# Reshaping a nanobody against the flagellar protein FliS

The starting design was a nanobody that sat against the helices of FliS, a flagellar protein from Planctomycetota, using all three CDR loops. Every structure and binding effect described here was computed, not measured.

Target: MSQLGIYRKQSLSGGWTRIEMLVQIYDRAIASLDICCDALANGDNSLFSRHLIISQKAIVALHAGLKPEEDEVAYNVARLLHFVVVSIGEGRFADASRILKQLRSGFAAIIEEANQLEREGKIPAMASHDSYQSTA

Starting nanobody, numbered sequentially: EVQLVESGGGLVQTGGSLRLSCTASGSISDFLEMGWYRQVPGTQYELVAGIILESIKYYEDSVKGRFTISRDNAKNTLYLQMNSLKPEDTGMYYCAGLDQKTLRYSWGQGTQVTVSS

Folding the sequences together gives this model.
Amino acid sequence: MSQLGIYRKQSLSGGWTRIEMLVQIYDRAIASLDICCDALANGDNSLFSRHLIISQKAIVALHAGLKPEEDEVAYNVARLLHFVVVSIGEGRFADASRILKQLRSGFAAIIEEANQLEREGKIPAMASHDSYQSTA
Amino acid sequence: EVQLVESGGGLVQTGGSLRLSCTASGSISDFLEMGWYRQVPGTQYELVAGIILESIKYYEDSVKGRFTISRDNAKNTLYLQMNSLKPEDTGMYYCAGLDQKTLRYSWGQGTQVTVSS
Repeated sequence: MSQLGIYRKQSLSGGWTRIEMLVQIYDRAIASLDICCDALANGDNSLFSRHLIISQKAIVALHAGLKPEEDEVAYNVARLLHFVVVSIGEGRFADASRILKQLRSGFAAIIEEANQLEREGKIPAMASHDSYQSTA
Repeated sequence: EVQLVESGGGLVQTGGSLRLSCTASGSISDFLEMGWYRQVPGTQYELVAGIILESIKYYEDSVKGRFTISRDNAKNTLYLQMNSLKPEDTGMYYCAGLDQKTLRYSWGQGTQVTVSS
């Protein structure tokens, strides 16, 4: 079973897995939102503006990779990303960052489990290509 | 598998109040988001109120100012305080939680709220 079937499947080049790239995009958005918080507190408008743009681009990339019309989990993630965007628009950057941290944590846990099973030669059983769900 | 159990529903007159409770067999802190949903039979579920983490609350427009969602992790309970009830609030109310690991909802079995004229 693909544990990240909620994002579009893409051919990967280089040595990076799809999951590792996804986590990197989450981390980019989180770091930039945290910098936005600090920049506002310090009155550094240039730093704030630069990292606001970085965070918005990362969030767009995360959203663009979802197929919410095809998968319930993708829909749920898209809806949470909407609350991230709303929080940013309301100046609540810490709230936006906290939501992304929780989403990232879930994917990171899946990566570690999948990588461990791959190293042991034990891959979680997958349903057919037309089924994505089993008990977790 | 975490189970959610609702209580506090019942029959109430227009203008009355009810407090719904939802308890979990596991820890509600394992849910990234929790919420209350309602359904009139034959229709889709409608979000009534939600809470992300412990503090980010949102409400359907028709219940704003009348309903208050809250989450008490120490008591392992999600609440919905429902004031100034109207007949259109009638429905089956479900507690739901978005599991942080699976990103899927766990649903309760529902509690009936009936608001009479």

In CDR1, L32 rested on the target's L80 and Q102, while E33 paired with its R79. CDR2 covered the target's F83, D95, R98 and I99, and CDR3 reached its E72, V73, N76 and L103. Each mutant was built on the best design so far, called the template. Swap positions always refer to the nanobody.

1. The mutant with Q to K at position 100 was predicted to bind more strongly than the starting design. Glutamine had hydrogen-bonded to the target's Q102, whereas lysine simply packed against it, which leaves the gain unexplained. This became the template.

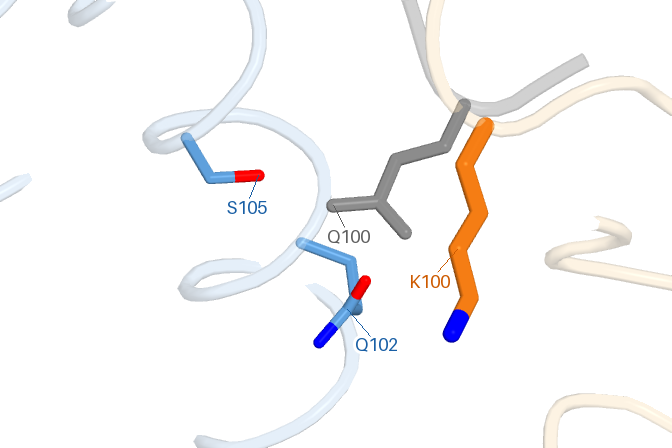
Q to K at position 100 near target Q102 and S105, with the old side chain gray, the new one orange and target residues blue. Each close-up shows one of several predicted models, with close polar atoms joined by dashes; only those that persist from model to model count as bonds in the text.

2. Swapping E to K at position 33 yielded a much looser predicted binder. Glutamate had formed a salt bridge with the target's R79, and the mutant had no reliable pose. Lysine probably turned that attraction into repulsion.

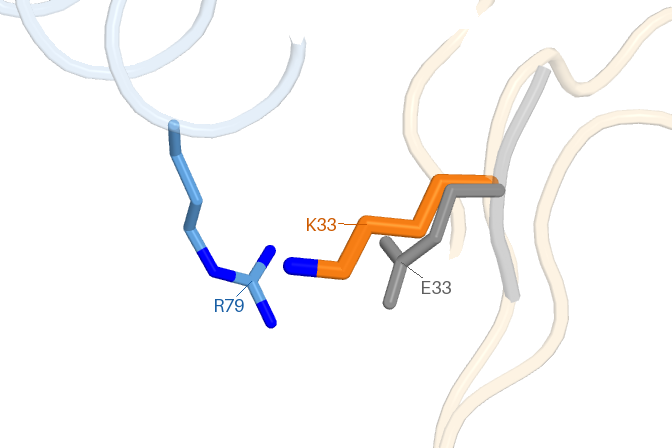
E to K at position 33, overlaid on the template's pose beside target R79.

3. With S to Y at position 55, modelled binding was about the same as the template's. Serine had hydrogen-bonded to the target's R98. Tyrosine hydrogen-bonded to and lay against both R98 and D95, but the nanobody's L53 lost touch with target Q102, perhaps offsetting this. The template stayed.

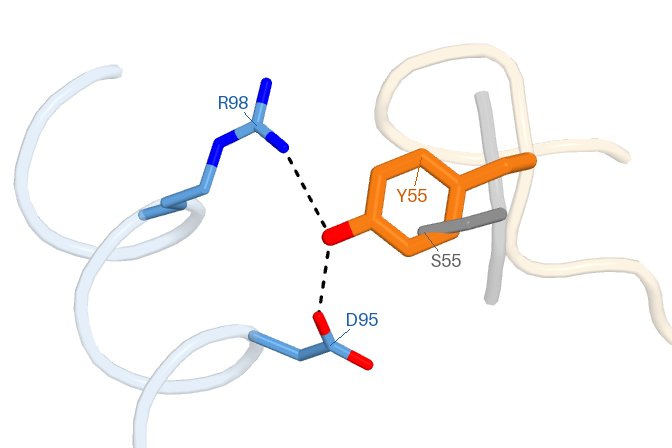
S to Y at position 55, with target D95 and R98.

4. The swap of L to G at position 103 underperformed the template badly in predicted binding. Leucine had nestled against the target's V73 and L103, with its backbone hydrogen-bonded to N76. Glycine removes that hydrophobic side chain and loosens the loop, either of which could explain why no dependable pose emerged.

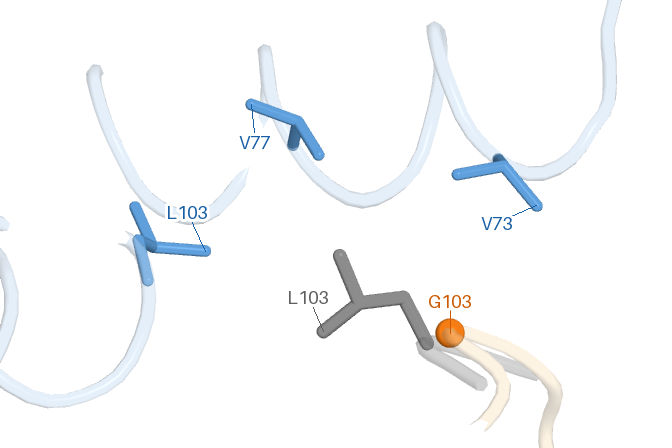
L to G at position 103, overlaid on the template's pose near target V73, V77 and L103.

5. Judged against the template, L to K at position 53, Y to K at 58 and L to V at 98 sharply diminished predicted binding, leaving the pose uncertain. The nanobody's L53 had leaned on target R98 and Q102, Y58 on R79 and F83, and L98 on N76 and L80. Lysines near those arginines may have been repelled, though no swap could be blamed individually.

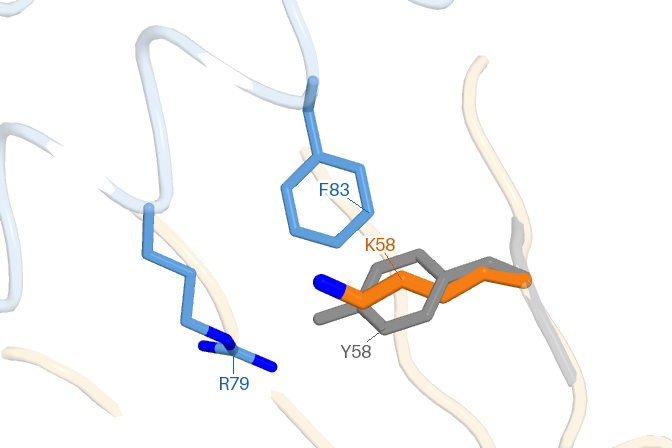
Y to K at position 58, overlaid on the template's pose by target R79 and F83.

6. The mutant with I to E at position 56 was expected to bind more weakly than the template. Isoleucine had packed against the target's D95 and I99. Glutamate gained a salt bridge to target R92, but left I99 and placed its negative charge beside D95, apparently a poor trade.

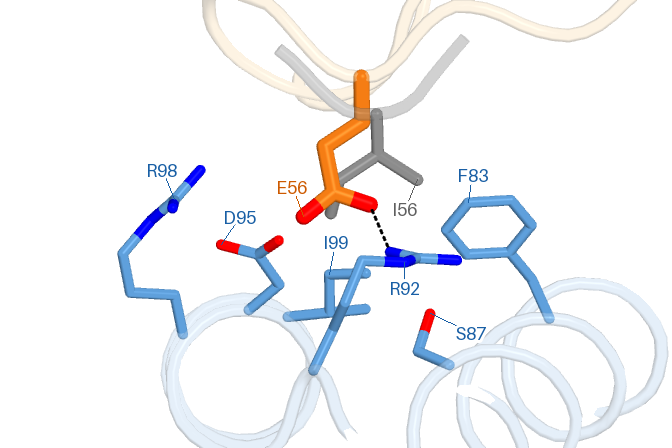
I to E at position 56, with target R92, D95 and I99.

7. Swapping I to T at position 52 gave a far looser binder in the model, with no trustworthy pose. Isoleucine had covered the target's F83 and I99. Smaller, more polar threonine was presumably a poor match for that greasy patch.

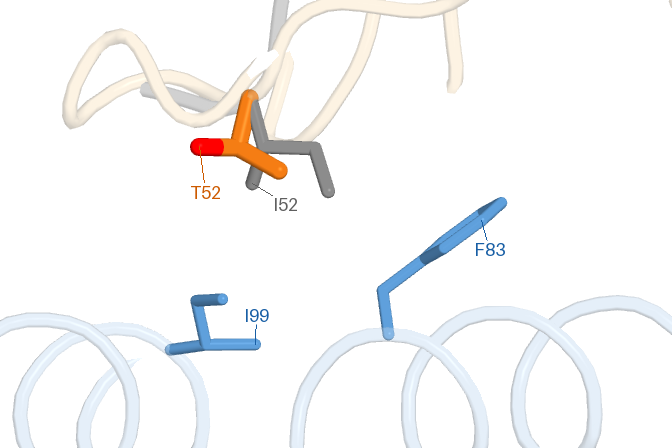
I to T at position 52, with target F83 and I99.

8. With S to G at position 55, Y to A at 58 and K to E at 100, predicted binding was much weaker than the template's, and the nanobody could not be placed reliably. The swaps removed side chains that had met the target's R98, R79 and F83, and reversed the charge beside its Q102. Their effects could not be separated.

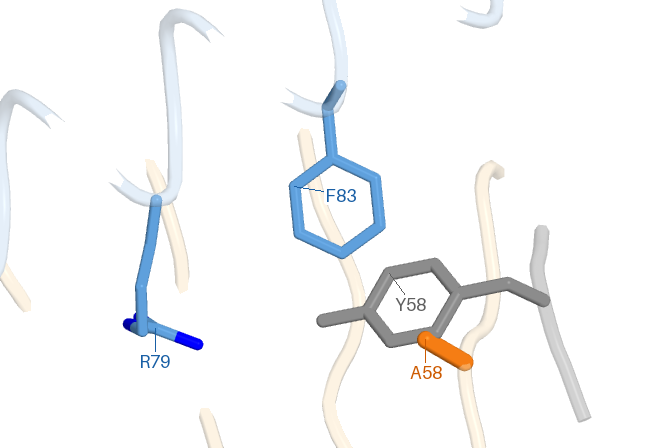
Y to A at position 58, with target R79 and F83.

9. Combining L to F at position 32, I to T at 56 and L to F at 98 fell far short of the template in computed binding. Both leucines had touched the target's L80, and the isoleucine its D95 and I99. Crowding around L80 or poorer cover of I99 was plausible, but there was no firm pose to check.

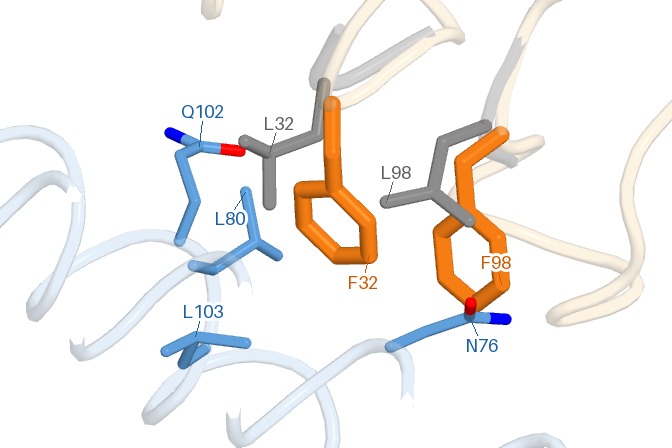
L to F at positions 32 and 98, overlaid on the template's pose near target N76, L80, Q102 and L103.

10. Relative to the template, L to K at position 32, Y to L at 58 and R to Y at 104 greatly reduced predicted binding, and the pose was unresolved. The swaps put charge where leucine had met the target's L80, and removed the groups that had hydrogen-bonded to its R79 and salt-bridged to its E72. Any of these might have hurt.

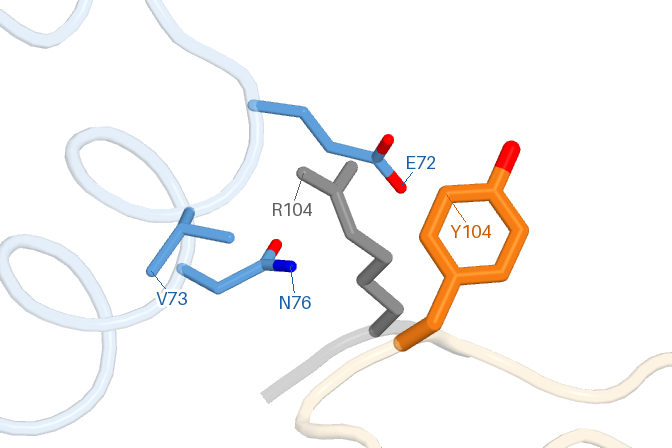
R to Y at position 104, overlaid on the template's pose by target E72, V73 and N76.

11. The mutant with L to I at position 53, Y to G at 58 and L to I at 98 was predicted to bind on par with the template, but in a different pose. I53 now met the target's G89, I98 met its H63, and G58 only grazed its S49, L52 and I53. The tie therefore said little about the original site, and the template was kept.

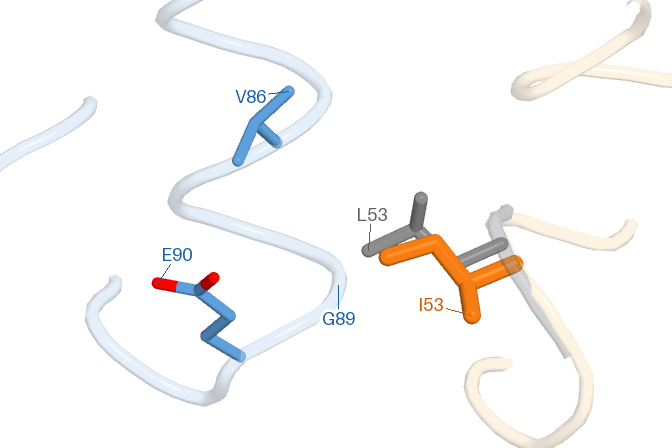
L to I at position 53 near target V86, G89 and E90, with the old binder overlaid on the new pose.

12. Swapping S to D at position 55 yielded a much tighter predicted binder. Serine's hydrogen bond to the target's R98 became a salt bridge, and the nanobody's I56 gained contact with target F83. Since neutral tyrosine had made little difference here, the negative charge was the likely advantage. This became the template.

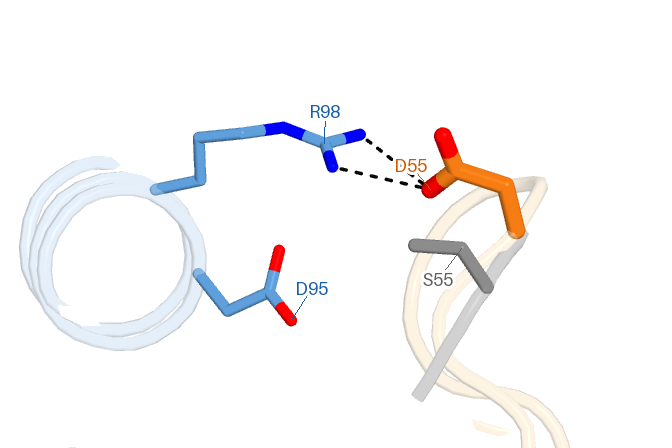
S to D at position 55, with target D95 and R98.

13. With Y to F at position 58, L to K at 98 and L to I at 103, modelled binding was far weaker than the template's, and no convincing pose remained. The old side chains had rested on the target's F83, its N76 and L80, and its V73 and L103, respectively. A charge against L80 looked the likeliest problem, though it was not tested alone.

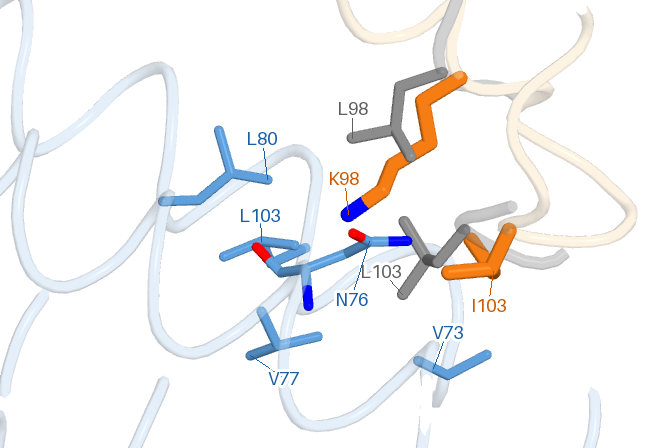
L to I at position 103 and L to K at 98, overlaid on the template's pose near target V73, N76, L80 and L103.

14. Together, K to R at position 101, L to F at 103 and Y to T at 105 outperformed the template in predicted binding. Lysine had made no steady contact, while R101 formed a backbone hydrogen bond with the target's Q3. F103 kept leucine's contacts and also reached target V77, G106 and F107, seemingly filling that hydrophobic surface better.
T105 lost tyrosine's hydrogen bond to target R79 but made one to N76 and a backbone one with E72, against which the nanobody's R104 now also packed. Credit belonged to the set, which became the template.

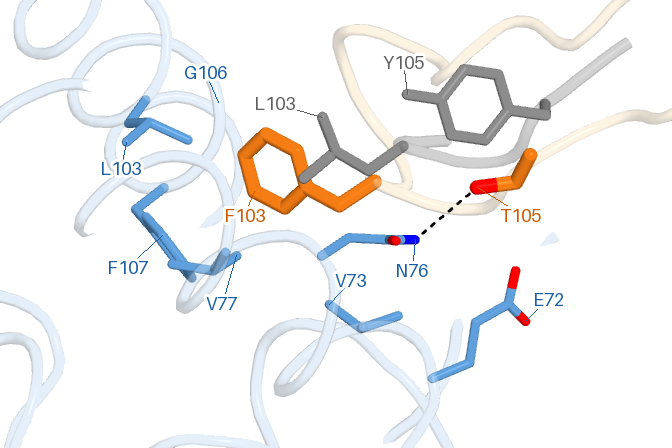
L to F at position 103 and Y to T at 105, with target E72, V73, N76, V77, L103, G106 and F107.

15. Against the template, L to P at position 98 sharply lowered predicted binding. Proline kept leucine's contact with the target's N76 but lost L80. The nanobody's Y37 and L47 newly reached target R79 and F83, while I56 traded F83 for R98 and F103 left target L103. Proline may have distorted the loop and shifted the fit.

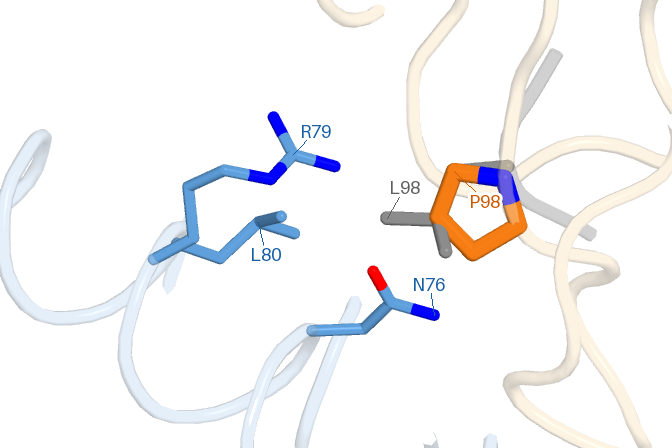
L to P at position 98, with target N76, R79 and L80.

16. The mutant with L to F at position 98 was expected to bind much more weakly than the template. Yet phenylalanine still touched the target's N76 and L80, and the nanobody's L32 gained target L103. The contacts did not explain the drop, although the ring may have fitted less comfortably than leucine.

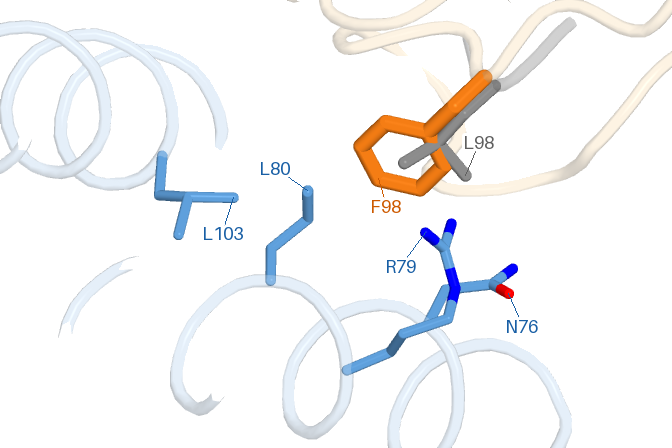
L to F at position 98, with target N76, R79, L80 and L103.

17. Swapping I to Q at position 52, T to W at 102 and F to L at 103 produced a far looser predicted binder. Q52 kept the target's F83 but lost I99. W102 lay against target S2, where threonine had only brushed Q3 and V73, and the restored leucine gained Q3 but gave up V77, G106 and F107. The nanobody's I56 also left F83, and T105 lost its hydrogen bond to N76. Thinner hydrophobic packing probably contributed, though the swaps were not separated.

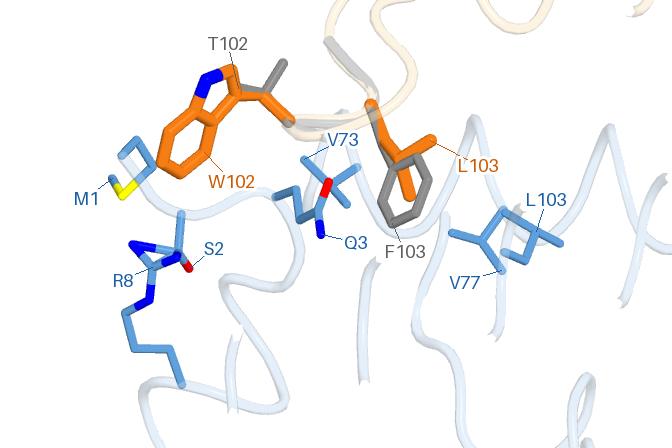
F to L at position 103 and T to W at 102, with target S2, Q3, V73, V77 and L103.

The best design overall was mutant 14, carrying K100, D55, R101, F103 and T105. Its modelled interface was confident, and its predicted binding far exceeded that of the start.

Final nanobody: EVQLVESGGGLVQTGGSLRLSCTASGSISDFLEMGWYRQVPGTQYELVAGIILEDIKYYEDSVKGRFTISRDNAKNTLYLQMNSLKPEDTGMYYCAGLDKRTFRTSWGQGTQVTVSS

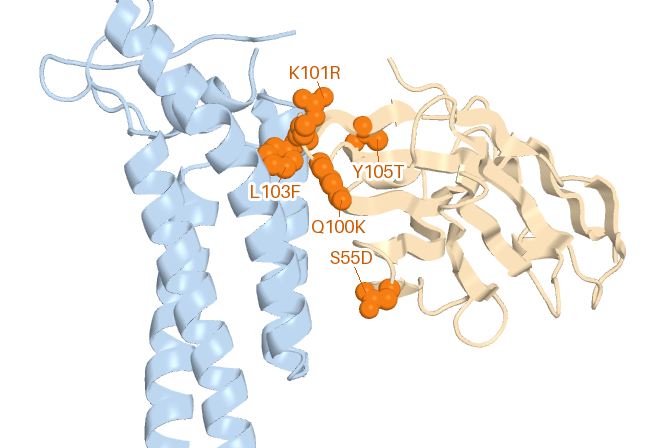
The final complex, with the target pale blue, the nanobody pale orange and side chains that differ from the start as orange spheres.

The predictions favored acidic side chains at nanobody positions 33 and 55, facing the target's R79 and R98. They favored isoleucines at 52 and 56 over the target's F83 and I99, and leucine at 98 against its N76 and L80. Position 103 needed a sizeable hydrophobic side chain for the surface around target V73 and L103, with phenylalanine succeeding alongside R101 and T105. Lysine was preferred to glutamine at 100, for unclear reasons. The nanobody's L32, L53, Y58 and R104 also supported the interface, but were never changed alone.

The models argued against lysine at 33, threonine at 52, an acid at 56 beside target D95, glycine at 103, and proline or phenylalanine at 98.